# Side-chain replacements in a minibinder against xanthine phosphoribosyltransferase

The target was xanthine phosphoribosyltransferase from Pseudomonadota.

Target sequence: MSEKYYIGWDDFHRHTKKLAGQIKQAGNFNKIVAVSRGGLLPAGIIAYELDIRNCETINMSSYDNNYDRRPDDKIELHADLSGVDEQTLIIDDLSDSGRTFRILRGMFPKAKFVSVYAKPQGAGEVDIYAERLPDEWIVFPWDL

Starting binder sequence: HPITYKEAGAQLLSSGVELMSVLDDKEEAGVPAAIVEEYRVKVRGNYNLFLKISKNDADLIQYLVDRMAELGREIRALN

All structures and binding effects described here were predicted by computation, and none was measured in an experiment.

## S14→D/M20→L

The first candidate carried two replacements in the binder's first helix, where S14 lay against target Y63 and M20 rested on target I103, G106 and M107. Introduced into the starting design, the pair produced a large loss in predicted binding. No reliable bound structure emerged, so the effect of the new charge could not be separated from that of the reshaped hydrophobic side chain.

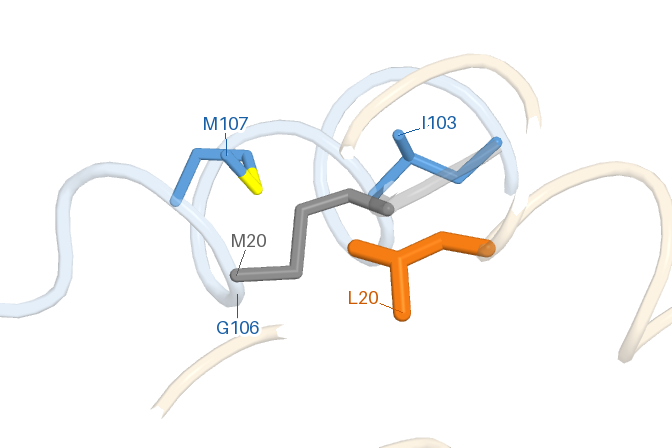
Binder M20→L beside target I103, G106 and M107, with the old side chain in gray, the new one in orange and target residues in blue. Dashes in these pictures mark polar contacts in a single prediction; the text goes by what most predictions agree on, which may be fewer bonds.

## M20→L

The next candidate changed only binder M20, the residue covering target I103, G106 and M107. Given this single replacement, predicted binding dropped steeply, and the binder could not be placed with confidence. Leucine is about as large as methionine but is branched and reaches less far, so this patch probably suited a slender, flexible chain.

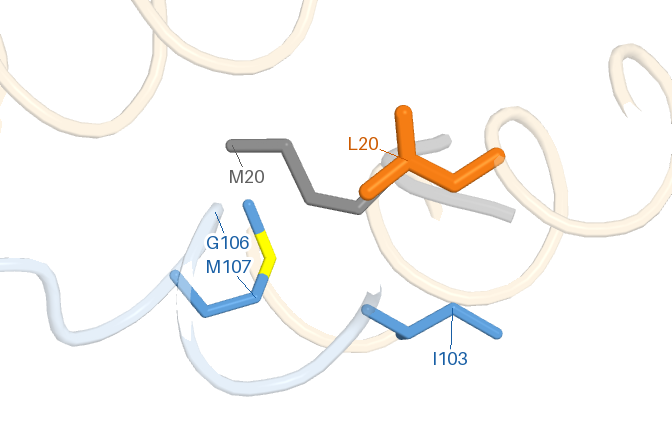
Binder M20→L with target I103, G106 and M107.

## S21→I/R44→T

Binder S21 formed a hydrogen bond to target R99 and touched I103. In the binder's second helix, R44 hydrogen-bonded to the backbone of target G106 and lay along M107 and P109. The computed verdict on S21→I/R44→T was a severe impairment, with no dependable pose. Threonine is probably too short to reach where arginine did, although neither replacement was examined alone.

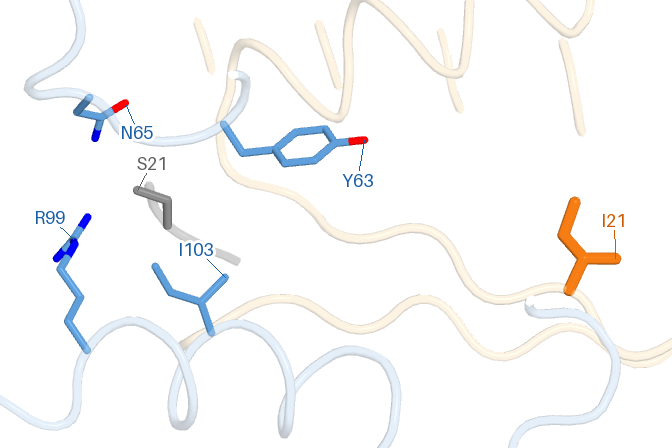
Binder S21→I, laid onto the earlier design's pose, near target Y63, N65, R99 and I103.

## S14→D/R44→L

Aspartate replaced binder S14 beside target Y63, and leucine replaced binder R44, which met target G106, M107 and P109. This form of the binder was predicted to grip the target far less tightly than the starting design. Its placement was uncertain. A leucine side chain cannot donate a hydrogen bond to the target backbone, but the charge at position 14 may also have contributed.

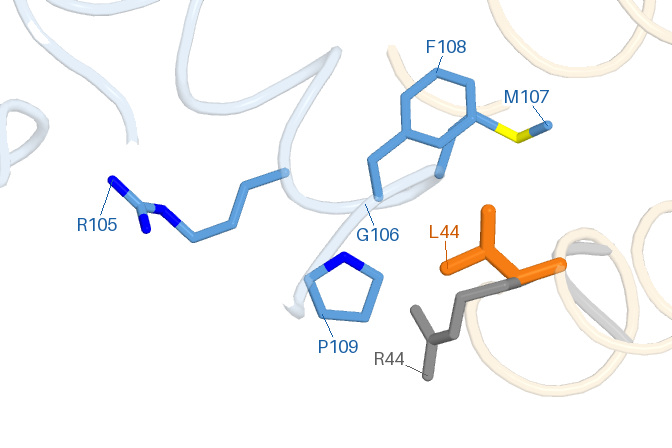
Binder R44→L, superimposed on the earlier design's pose, alongside target residues R105 to P109.

## E7→D/Y47→T

Binder E7 had no lasting contact with the target, whereas binder Y47, in the second helix, leaned on target M107 and F108. Under E7→D/Y47→T, modelled binding was much worse, and no convincing complex was obtained. Removal of the aromatic ring from a hydrophobic patch seemed the likelier cause, though the pairing left this unproven.

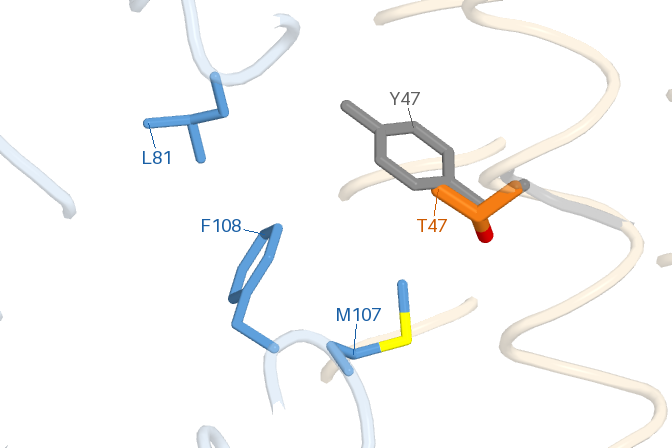
Binder Y47→T, placed on the earlier design's pose, with target L81, M107 and F108.

## Y47→K/L51→V

This candidate altered successive turns of the binder's second helix, where Y47 covered target M107 and F108 and L51 touched target S82. Made in the starting design, still the best design so far, the replacements produced a large computed loss in binding. New contacts could not be assigned. Lysine would bring a charge to a nonpolar surface and valine would shorten the neighbouring contact, and either could have mattered.

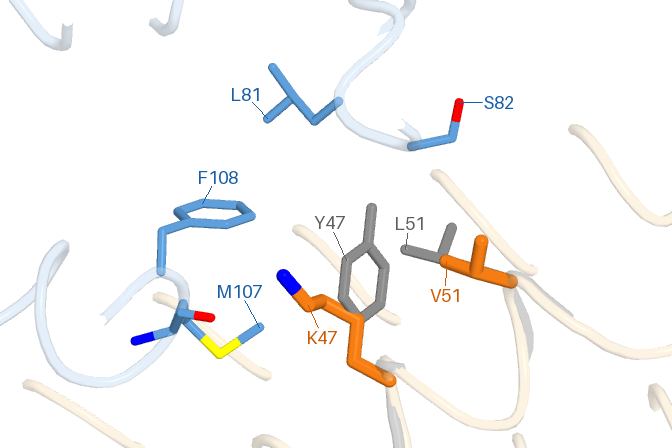
Binder Y47→K/L51→V, laid onto the earlier design's pose, with target L81, S82, M107 and F108.

## D25→L/E28→P

Binder D25 and E28 formed salt bridges with target R99 and R102, respectively. With leucine and proline in their places, predicted binding fell sharply, and the bound arrangement was unresolved. The candidate gave up acidic partners for the arginines, and proline, which lacks a backbone amide hydrogen, may also have disturbed the end of the first helix.

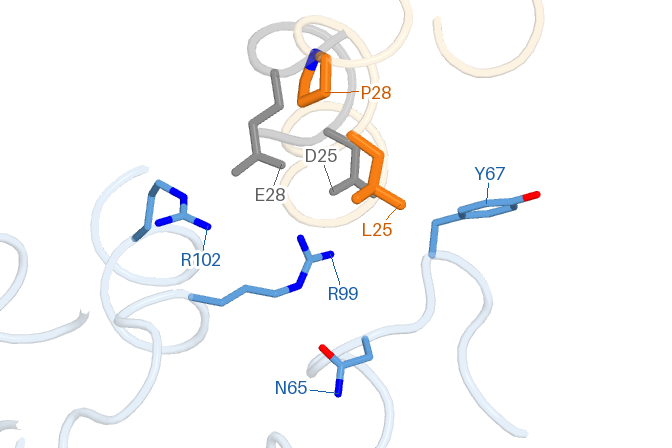
Binder D25→L/E28→P near target N65, Y67, R99 and R102.

## V17→L

Binder V17, midway along the first helix, sat against target M60 and Y63. The prediction for V17→L was an improvement in binding, and this candidate became the best design so far. Leucine kept those neighbours and also reached target L104 and M107, while binder S14 gained a backbone hydrogen bond to target Y63. The longer side chain probably filled hydrophobic space that valine had left open in this design.

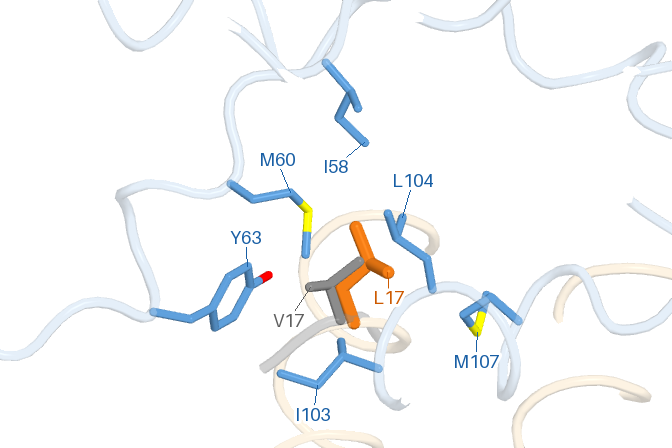
Binder V17→L among target M60, Y63, I103, L104 and M107.

## E18→F/M20→S

With L17 carried forward, phenylalanine replaced binder E18, which touched target Y63, and serine replaced binder M20 over target I103, G106 and M107. The resulting binder was expected to hold the target far less tightly, and it had no trustworthy pose. Serine would leave much of the methionine's patch uncovered, an explanation consistent with M20→L, although the share due to F18 was unknown.

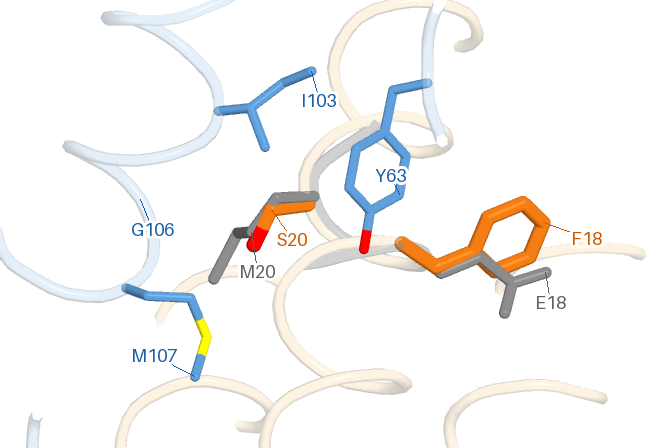
Binder E18→F/M20→S, overlaid on the earlier design's pose, with target Y63, I103, G106 and M107.

## S21→D/D24→I

Binder S21 hydrogen-bonded to target R99 and touched I103, while binder D24 formed salt bridges with target R99 and R102. Under S21→D/D24→I, predicted binding was better, and both replacements joined L17 in the best design so far.

D21 made a salt bridge and a backbone hydrogen bond to target R99 and stayed against I103. I24 settled onto target R99, R102 and I103. Elsewhere, binder E28 paired with target R102, as it had at the start, and binder L17 lost touch with target M60. The acid had in effect moved one turn along the helix, leaving position 24 free to offer a nonpolar surface to the target's isoleucine and the aliphatic stems of its arginines. That packing may have helped, but neither replacement could be credited alone.

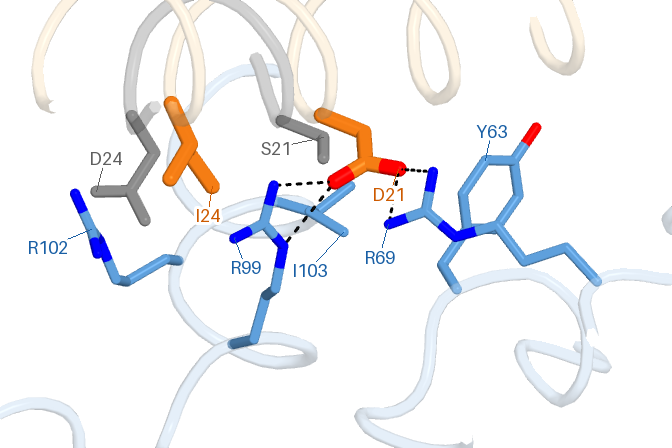
Binder S21→D/D24→I with target Y63, R99, R102 and I103.

## L49→E

Binder L49, in the second helix, made no persistent contact with the target. Introduced into the best design so far, L49→E produced no net change in predicted binding and was not kept. The glutamate also stayed clear of the target, which probably explained the tolerance. A salt bridge from binder E28 to target R99 and a contact from binder R40 to target G106 appeared without evident benefit.

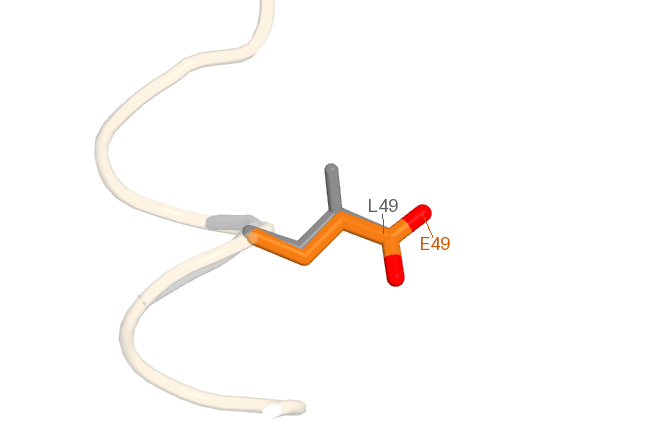
Binder L49→E, with the old binder laid onto the new pose and no target residue near enough to be drawn.

## D21→M

Methionine replaced binder D21, the salt-bridge partner of target R99 and a neighbour of I103. Computed binding stayed about level, and D21 was retained. M21 lost the polar bonds but lay against target Y63 and I103. Binder L17 regained target M60, binder R40 met target G106, and binder I24 moved off target R99. Either the new packing offset the lost salt bridge, or that bridge had contributed little.

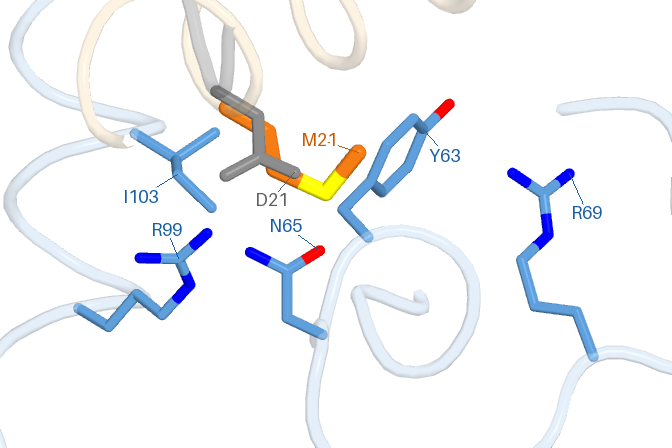
Binder D21→M surrounded by target Y63, N65, R69, R99 and I103.

## D21→N/E28→V

This candidate neutralized binder D21 and E28, which paired with target R99 and R102, respectively. For predicted binding, D21→N/E28→V was a probable wash, and it was not carried forward. N21 hydrogen-bonded to target R99 and to the backbone of Y63 and still touched I103, whereas V28 found no stable partner. Neither charge appeared essential here, perhaps because neutral hydrogen bonds made up the difference.

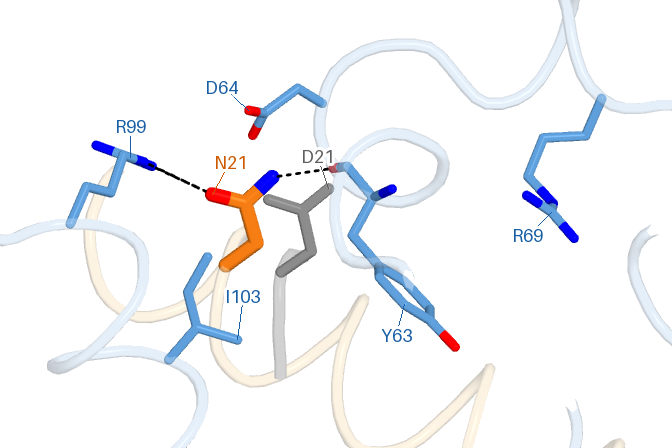
Binder D21→N with target Y63, D64, R99 and I103.

## E18→Q

Binder E18, which rested on target Y63, was exchanged for its neutral amide counterpart. The E18→Q form was predicted to grip the target about as tightly, so the glutamate stayed. Q18 only grazed the tyrosine, suggesting that neither the charge nor this contact counted for much.

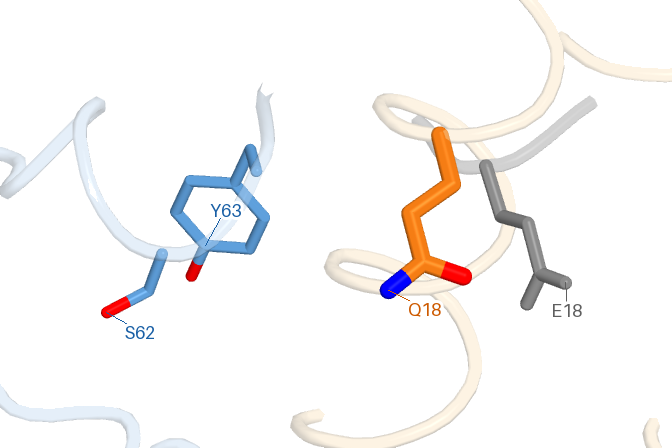
Binder E18→Q beside target S62 and Y63.

## L17→V

Binder L17, by then in contact with target Y63, I103, L104 and M107, was returned to valine. Under this reversal, modelled binding was essentially unaffected, and L17 was kept. V17 touched target M60, Y63, L77 and I103. Binder R40 reached target G106, and binder E18 left target Y63. The earlier advantage of leucine may have depended on the residues at positions 21 and 24, though the contacts did not show why.

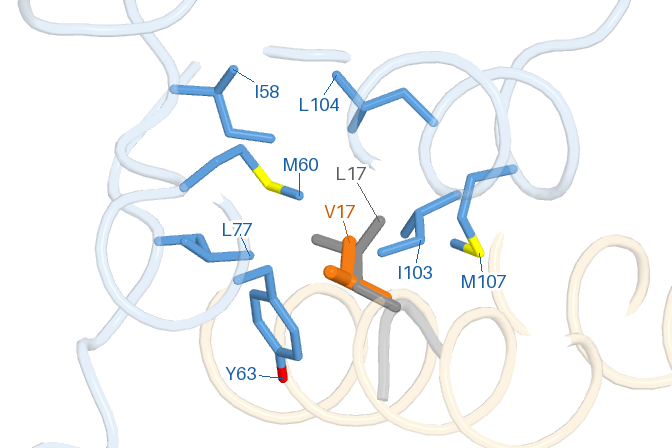
Binder L17→V among target M60, Y63, L77, I103, L104 and M107.

## L13→V/S14→A

Binder L13 nestled against target L77, L81 and F108, and binder S14 made a backbone hydrogen bond to target Y63. Together, L13→V/S14→A produced no appreciable change in predicted binding and were not adopted. V13 kept target L77 and F108 but lost L81, A14 merely brushed target Y63 and I75, and binder R40 touched target G106. The smaller residues apparently preserved enough of the hydrophobic contact.

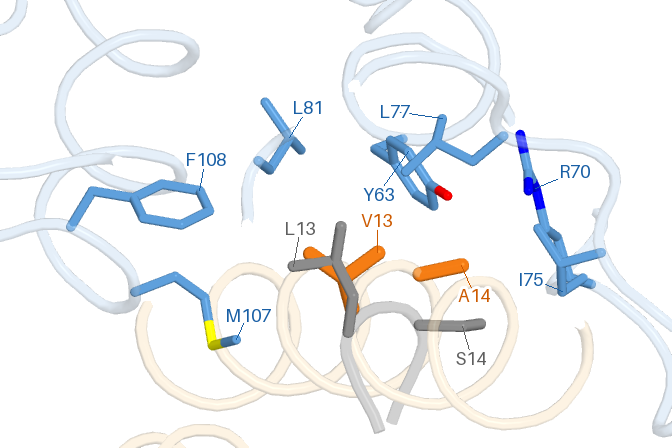
Binder L13→V/S14→A with target Y63, I75, L77, L81 and F108.

## E18→W

A bulky tryptophan replaced binder E18 next to target Y63. Given this replacement, predicted binding held roughly steady, and the best design so far was unchanged. W18 spread across target Y63, D64 and N65, and binder Q11 met target I75. The wider contact brought no evident gain, possibly because it lay at the rim of the interface.

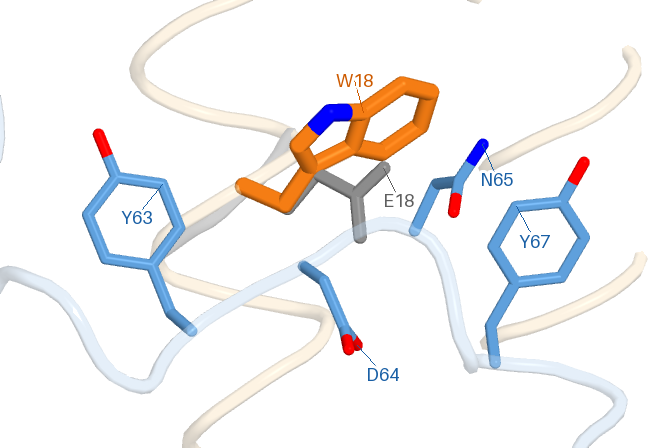
Binder E18→W, with the old binder laid onto the new pose, near target Y63, D64, N65 and Y67.

## G9→I

Binder G9, early in the first helix, made only glancing contact with target L77. The computed verdict on G9→I was little or no change in binding, and the glycine remained. I9 just skimmed target D80, while binder E18 lost its contact with target Y63. The added side chain probably buried too little surface to matter.

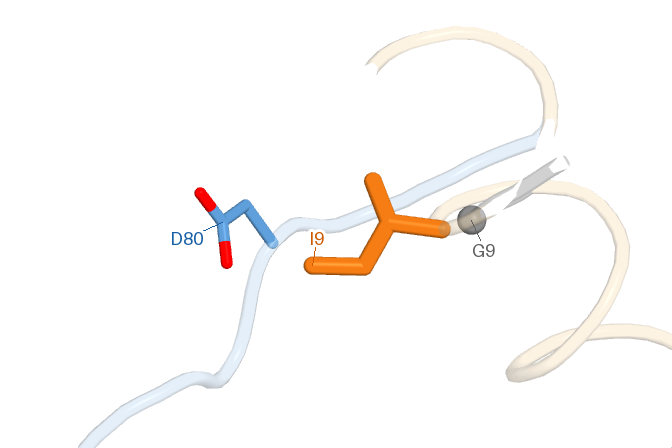
Binder G9→I beside target D80.

## The resulting design and the target's preferences

The best design overall carried V17→L/S21→D/D24→I. Its predicted binding was far better than that of the starting design, and its interface was modelled with confidence.

Final binder sequence: HPITYKEAGAQLLSSGLELMDVLIDKEEAGVPAAIVEEYRVKVRGNYNLFLKISKNDADLIQYLVDRMAELGREIRALN

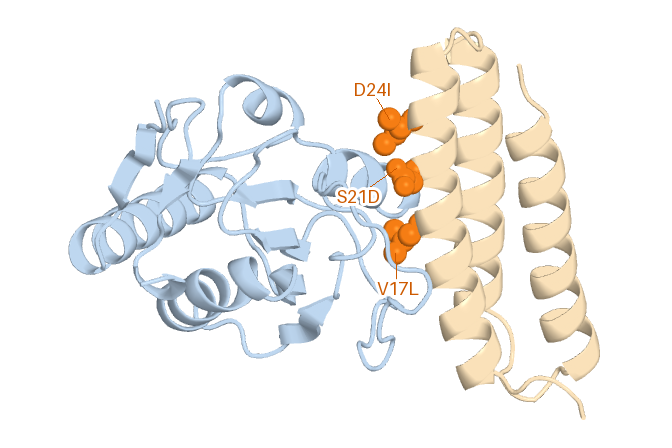
The whole final complex, with the target in pale blue, the binder in pale orange and the side chains that differ from the start as orange spheres.

The predictions favored a hydrophobic ridge along the binder's first helix, set against target I103, L104, G106 and M107 and the adjoining loops. Methionine was preferred at binder position 20, where even leucine caused a large predicted loss. Positions 13 and 17 accepted either leucine or valine in the later designs, although leucine at 17 was better in the starting context. On the second helix, the favored designs all kept R44 against the backbone of target G106, an aromatic Y47 over target M107 and F108, and L51 beside target S82.

Near target R99 and R102, the predictions favored isoleucine at binder position 24, accompanied by aspartate, asparagine or methionine at 21, with the acid at 25 retained. The charges at 21 and 28 could be given up together, and the replacements tolerated at 9, 18 and 49 offered no predicted gain.

The clearest change to avoid was replacing binder M20. Aspartate at 14, isoleucine at 21, D25→L/E28→P and the removal of R44 or Y47 also warranted caution, though their large predicted losses were seen only in paired replacements.